# A nanobody against a Nitrososphaerota peptidase

Target sequence, a Nitrososphaerota peptidase (possibly a single domain of it): MIRRLILSSKHIDELKRFTIDSLPQESCALLLGDINGDDIVVSRIISTKNADKSKTTFSIEPNELFEVYKDAENSGLDIVGIFHSHPAPAKPSTIDIKYMKINPIPWLILSTTNNELIVFLYDNIIRQLELVIN

Starting nanobody (VHH) sequence: EVQLVESGGGTVQPGGSLRLSCEVSGTDIFEHVYGWDRQAPGKQRELVATISILGAIKYADSVKGRFAISRDKDKNTVYLEMNNLKPEDTAVYYCDVKQPDDDDDDFKRSWGQGTQVTVSS

Predicted starting complex, target first:
Amino acid sequence: MIRRLILSSKHIDELKRFTIDSLPQESCALLLGDINGDDIVVSRIISTKNADKSKTTFSIEPNELFEVYKDAENSGLDIVGIFHSHPAPAKPSTIDIKYMKINPIPWLILSTTNNELIVFLYDNIIRQLELVIN
Amino acid sequence: EVQLVESGGGTVQPGGSLRLSCEVSGTDIFEHVYGWDRQAPGKQRELVATISILGAIKYADSVKGRFAISRDKDKNTVYLEMNNLKPEDTAVYYCDVKQPDDDDDDFKRSWGQGTQVTVSS
């Protein structure tokens, strides 16, 4: 049972900078790393260009996703999570929940209004994971 | 319309290996969730493996460590590598796809016609 998502402070700074640079649009990135027991350990972050210009809809072009997948393979890593920002409290939207159900990996959400950073996982219910910043 | 065509089945001895292929048309394989199910004679269909859009993989306990699911973008094909096969793996294997259902929160499942795998001494 996955319990923790582990990132470095450098990763967090990278995500926050990307989010600021993307405003007023929501930012999106893929988290690359490994699963180690109950922990998911992030090694790299790949920012993505949102193919759907919607502020609330997760959408990645299939060809862009493939390139990330290929890059992960070449690096010996997996896509182990997704990051995106909300101009609202750090909770999954209705649309996020739909996609979390079919992508059962951690969803790291940053609120741009109150700076909360919370990670969720769908495992029959939506659970909050422990976020560990090293 | 999404179409799935399975191939690669056959007869092998216990301990042998096979690779099943599922050629997908009508969609890009990086847009949907794919999986493999199997059905042995007289038994209910059971889930074998799934791979999510973002690459998360789940296996049935009975096949963990022996089977591997993967995707090939260039051939628009989903694979199931089956190693260390056992007589209890004998079944018709079906590729399936889960697509968003516009009318509710569930997903629509479709599957192909299946490919036979027989493990016999």

The site ran from a helical face carrying target P62, L65, F66 and Y69, past the loop at N103 to I105, to a helix bearing K98 and I102. CDR1, CDR2 and CDR3 met these parts in that order. Numbering is sequential along each chain, not an antibody scheme.

All structures and binding effects here were predicted, and none was measured. Each variant was made from, and compared with, the best design so far, called the parent sequence.

## CDR1 and CDR2 at the helical face and adjoining loop

The first variant was F30P in CDR1, where the phenylalanine had rested against target P62, L65, F66 and Y69. Bottom line on F30P: much poorer predicted binding, so the parent sequence stayed. The variant could not be placed reliably on the target. Proline probably covered too little of this hydrophobic face, and its restricted backbone may also have distorted the loop.

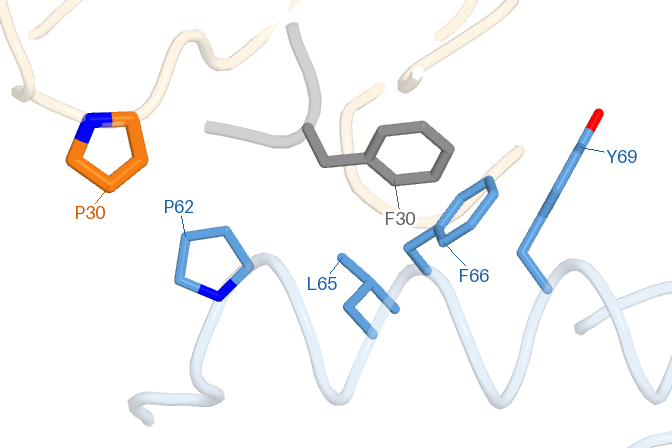
F30P laid onto the parent's pose beside target P62, L65, F66 and Y69, with the old side chain gray, the new one orange and target residues blue. Throughout, dashed lines are the polar contacts of just the one model drawn; a bond that most other predictions lack is treated as absent in the text.

Next came I29V in CDR1 with L54F in CDR2. Binder I29 had no stable contact, while L54 touched target F58, L65, N103 and I105 and made a backbone hydrogen bond to N103. The variant was annotated as affinity-enhancing in the prediction and became the parent sequence. F54 gave up F58 and that bond but reached target L30, I79 and I82, and neighboring contacts shifted, with binder I53 settling against target L65 and N103. The larger ring plausibly filled a hydrophobic pocket more deeply. V29 remained out of contact, though the two replacements were not separated.

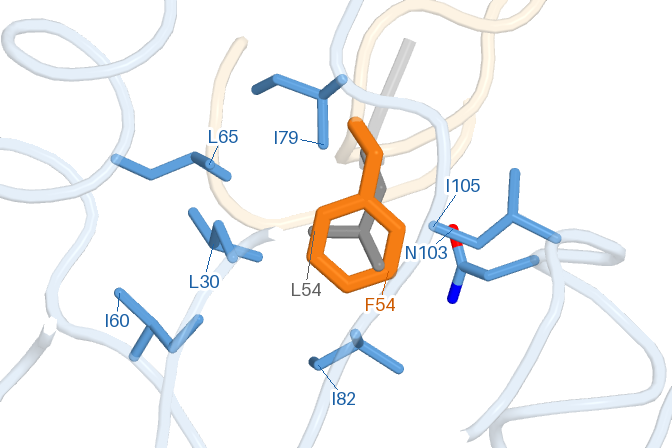
L54F among target L30, I60, L65, I79, I82, N103 and I105.

G55A and K58R changed CDR2 residues that had only grazed target Y69 and P104, respectively. Together they were expected to lower affinity and were dropped. A55 leaned on Y69, R58 still only brushed P104, and binder S52 regained a hydrogen bond to target N103. These contacts did not explain the loss, although the loop may have needed glycine's backbone freedom.

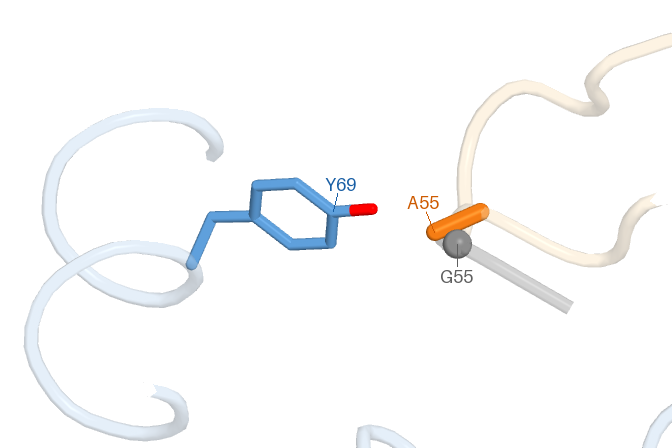
G55A beside target Y69.

## CDR3 and its partners around target I102

K98L and F107Y both sat in CDR3 near target I102, which binder K98 had skimmed and F107 had pressed against. The bottom line was improved predicted binding, and both were carried forward. L98 and Y107 now both packed against I102, while binder S52 slipped off target N103. Leucine likely suited the hydrocarbon side chain of I102 better than a charged lysine did, but the tyrosine may have contributed too.

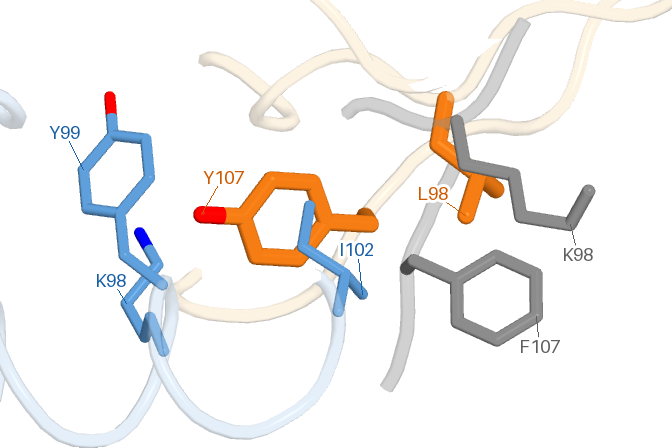
F107Y and K98L near target K98, Y99 and I102.

The next variant combined D28E in CDR1, where the aspartate touched target P62, with Y107R, where the ring lay on target I102. It was annotated as strongly affinity-lowering in the model and was discarded. No trustworthy binding pose emerged. Arginine may have been a poor substitute for a ring so close to target K98 and K101, both positively charged, but D28E could not be cleared.

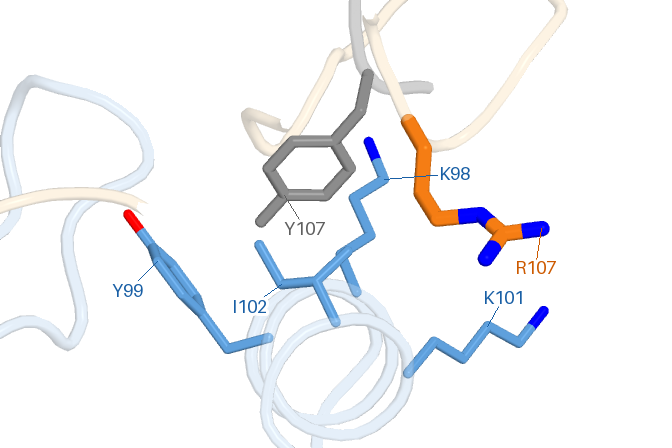
Y107R near target K98, Y99, K101 and I102.

K58Y with Y107D replaced a binder lysine at the fringe of target P104 and that same tyrosine on target I102. The pair was expected to lower affinity, leaving the parent sequence unchanged. Neither new residue held a contact. Aspartate was probably too short and polar to cover I102, despite the lysines nearby, although K58Y may have shared the blame.

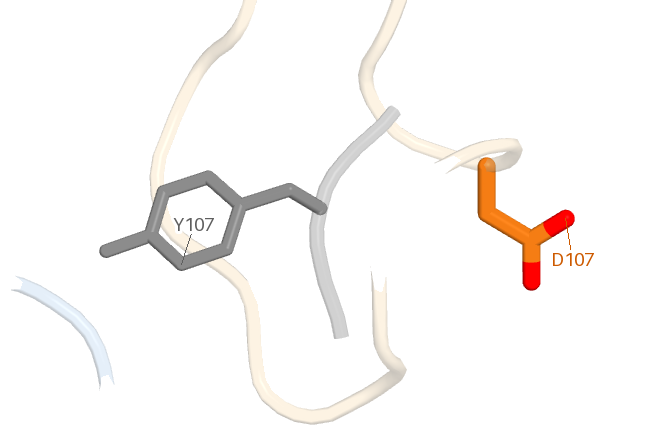
Y107D, with the old binder laid onto the new pose and no target residue close enough to draw.

P100V changed a CDR3 proline that had made only glancing contact with target T57 and Y99. Bottom line on P100V: improved predicted binding, and a new parent sequence. V100 packed against target K98 and Y99, and binder Y107 gained a hydrogen bond to the backbone of target K98. Binder S52 returned to target N103, while I53 left L65. As the only replacement, valine earned the credit, probably by supplying a branched hydrophobic surface and letting the loop settle against the helix.

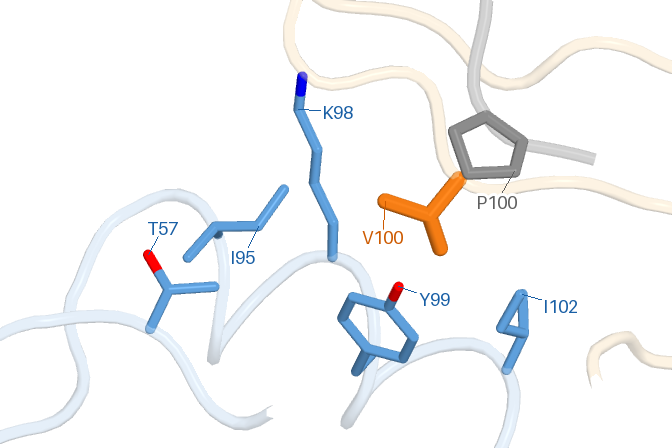
P100V near target T57, I95, K98, Y99 and I102.

## CDR1 and CDR2 from target P62 to I105

F30V revisited the binder ring spanning target P62, L65, F66 and Y69. The variant was annotated as sharply affinity-lowering in the prediction and was not kept. Valine retained P62 and F66 but lost L65 and Y69, and a new contact between framework K73 and target P62 did not compensate. Taken with F30P, this suggested that the face needed a broad side chain, and that hydrophobicity alone was insufficient.

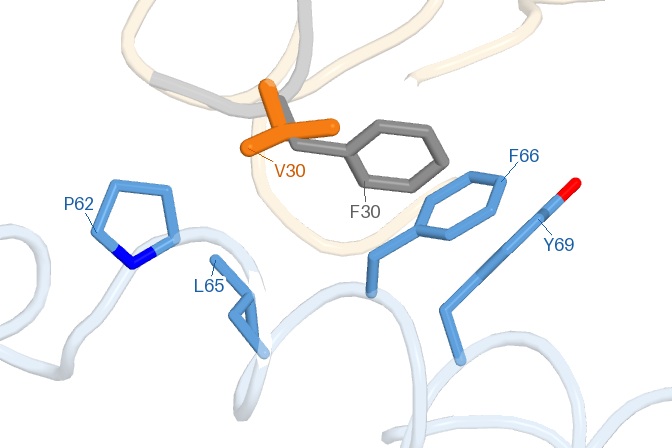
F30V beside target P62, L65, F66 and Y69.

S52R in CDR2 was paired with D104S in CDR3. The serine had touched target N103, and the aspartate had a backbone hydrogen bond to target K98. This pair was expected to leave affinity intact and was not adopted. R52 hydrogen-bonded to the backbone of target I102 and lay against I102 and P104, while S104 kept the bond to K98. The arginine may simply have traded one contact for others of similar value.

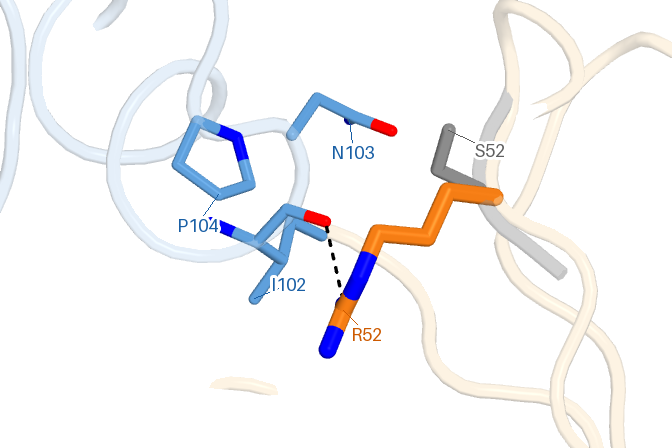
S52R near target I102, N103 and P104.

S52R was then combined with K58E, changing the serine on target N103 and a CDR2 lysine that by now had no lasting contact. Here the bottom line was improved predicted binding, and both entered the parent sequence. R52 again bonded to the backbone of target I102, while E58 stayed clear of the target. Since the previous variant had made that bond without a gain, the glutamate may have helped, perhaps by offsetting the arginine's charge near a lysine-bearing helix. K58E was never tested alone.

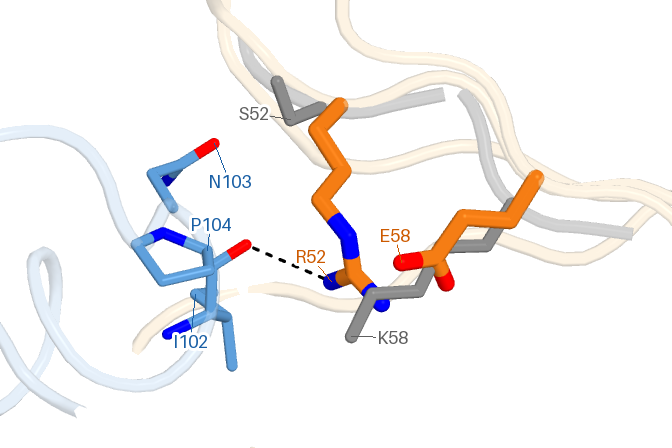
S52R and K58E, with target I102, N103 and P104.

R52A with F54W altered both the arginine bonded to target I102 and the ring enclosed by target L30, F58, L65, I79, I82, N103 and I105. The variant was annotated as affinity-lowering in the model and was set aside. A52 touched target N103 but could not make the arginine's hydrogen bond, and W54 picked up target I60 while losing I79. The missing bond, an awkward fit of the larger ring, or both could have been responsible.

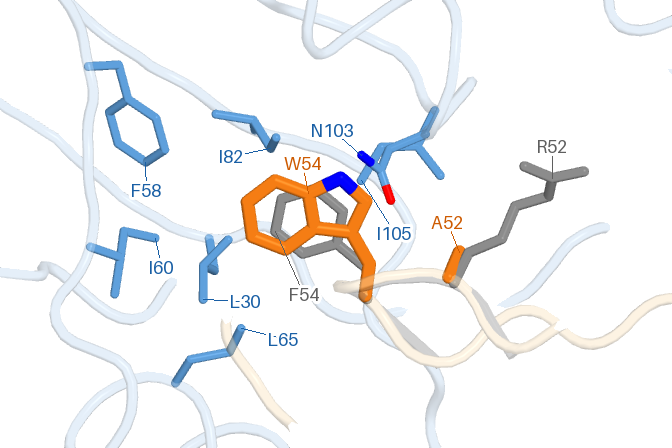
F54W and R52A, with target L30, F58, I60, L65, I82, N103 and I105.

## The CDR3 loop and the CDR2 pocket

L98I and D103Y changed the binder leucine on target I102 and a CDR3 aspartate with no regular partner. They were expected to lower affinity and were not retained. I98 only grazed I102, and Y103 found no partner either. Isoleucine branches closer to the backbone than leucine, so it may have lacked the right shape despite being similarly hydrophobic. An effect of the tyrosine remained possible.

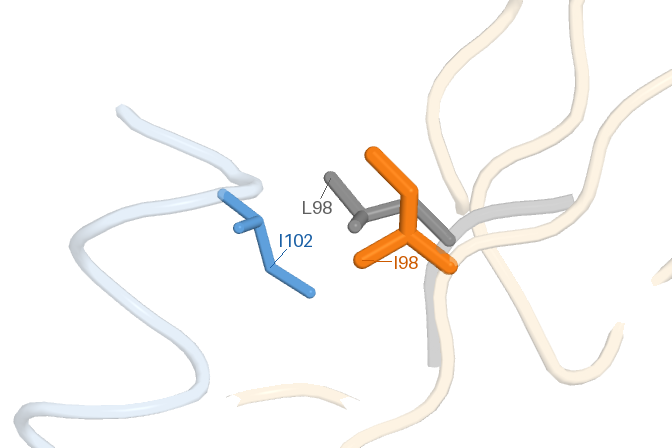
L98I beside target I102.

F54L with D103E restored the original leucine in place of the pocket-filling ring and lengthened that same unengaged aspartate. Bottom line on this pair: far poorer predicted binding, and no change of parent. L54 lost target L30 and F58, and E103 merely brushed target K98. Binder I53 also came off target Y99, and L98 came off I102. An underfilled pocket that loosened the surrounding interface seemed the likeliest cause, consistent with the earlier L54F variant, though neither comparison isolated this position.

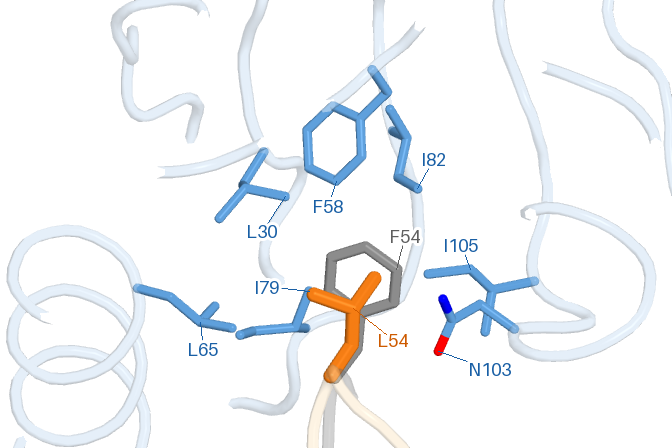
F54L among target L30, F58, L65, I79, I82, N103 and I105.

L98K with D106G replaced the binder leucine covering target I102 and another CDR3 aspartate without stable contacts. The variant was annotated as affinity-lowering in the prediction and was dropped. The lysine hardly reached I102, G106 skimmed target K98, and binder Y107 lost both its packing and its hydrogen bond there. Binder V100 gained contact with I102, evidently without making up the difference. Weaker hydrophobic cover and a more flexible loop were both plausible reasons.

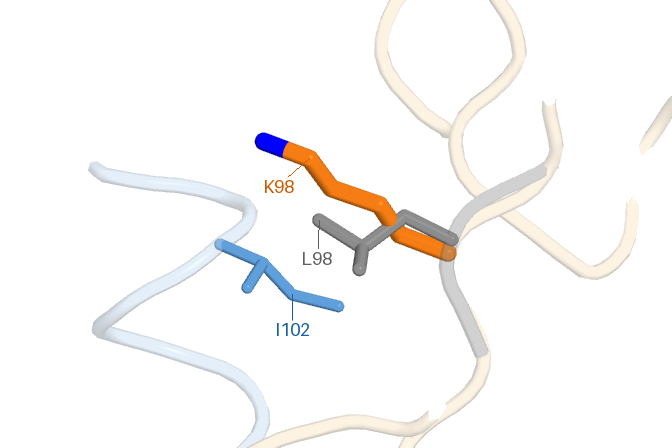
L98K beside target I102.

Q99E changed a CDR3 glutamine that had no consistent contact with the target. It was expected to leave affinity intact, and the parent sequence stayed. E99 also made no stable contact, so the added charge probably had little to interact with.

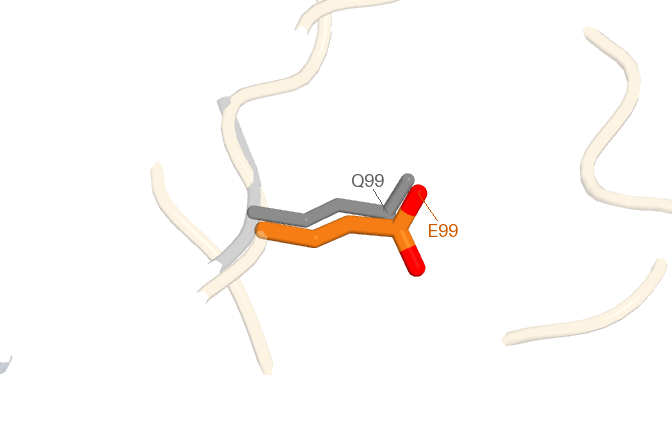
Q99E, with no target residue close enough to draw.

D104S was tried alone, at a CDR3 aspartate that held no steady contact in this parent. The bottom line was predicted binding essentially unaffected, and it was not carried forward. S104 made a backbone hydrogen bond to target K98, as aspartate had in an earlier parent, suggesting that the side chain mattered little.

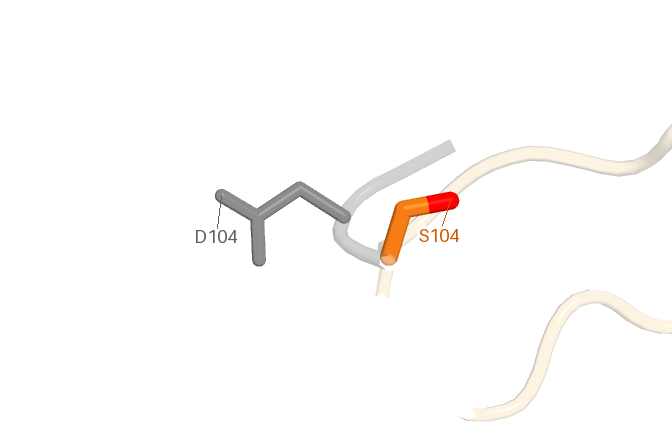
D104S, with no target residue close enough to draw.

## The whole interface

The best design carried I29V, S52R, L54F, K58E, K98L, P100V and F107Y. It was predicted to bind far better than the starting nanobody, with a confidently modelled interface.

Final sequence: EVQLVESGGGTVQPGGSLRLSCEVSGTDVFEHVYGWDRQAPGKQRELVATIRIFGAIEYADSVKGRFAISRDKDKNTVYLEMNNLKPEDTAVYYCDVLQVDDDDDDYKRSWGQGTQVTVSS

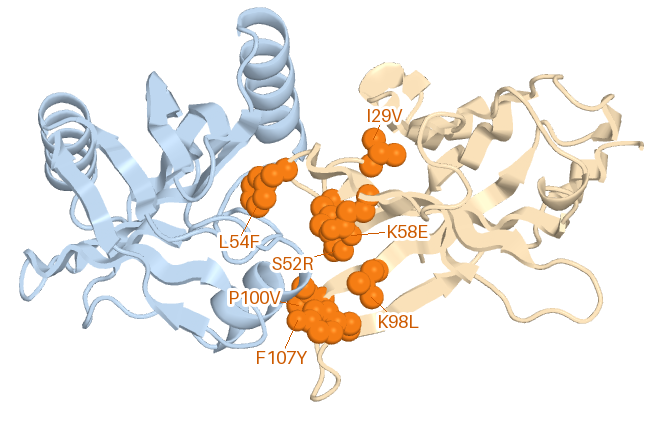
The final complex, with the target pale blue, the binder pale orange and side chains that differ from the start as orange spheres.

The predictions favored two phenylalanine anchors: binder F30 across target P62, L65, F66 and Y69, and binder F54 in the pocket lined by target L30, F58, L65, I79, I82 and I105. Around target K98, Y99 and I102, they favored leucine at binder 98, valine at 100 and an aromatic ring at 107, where tyrosine could also bond to the target backbone. Arginine at binder 52, bonded to the backbone of target I102, was favored in combination with glutamate at 58. Binder I53 and K73 supplied hydrogen bonds to target N103 and N63, respectively, but were never varied.

The clearest thing to avoid, by these predictions, was a small side chain at binder 30. With less certainty, because the replacements came in pairs, they also disfavored leucine or tryptophan at 54, isoleucine or lysine at 98, and a charged residue at 107. Overall, they favored hydrophobic side chains closely matched in size and shape to each patch, with hydrogen bonds around the rim.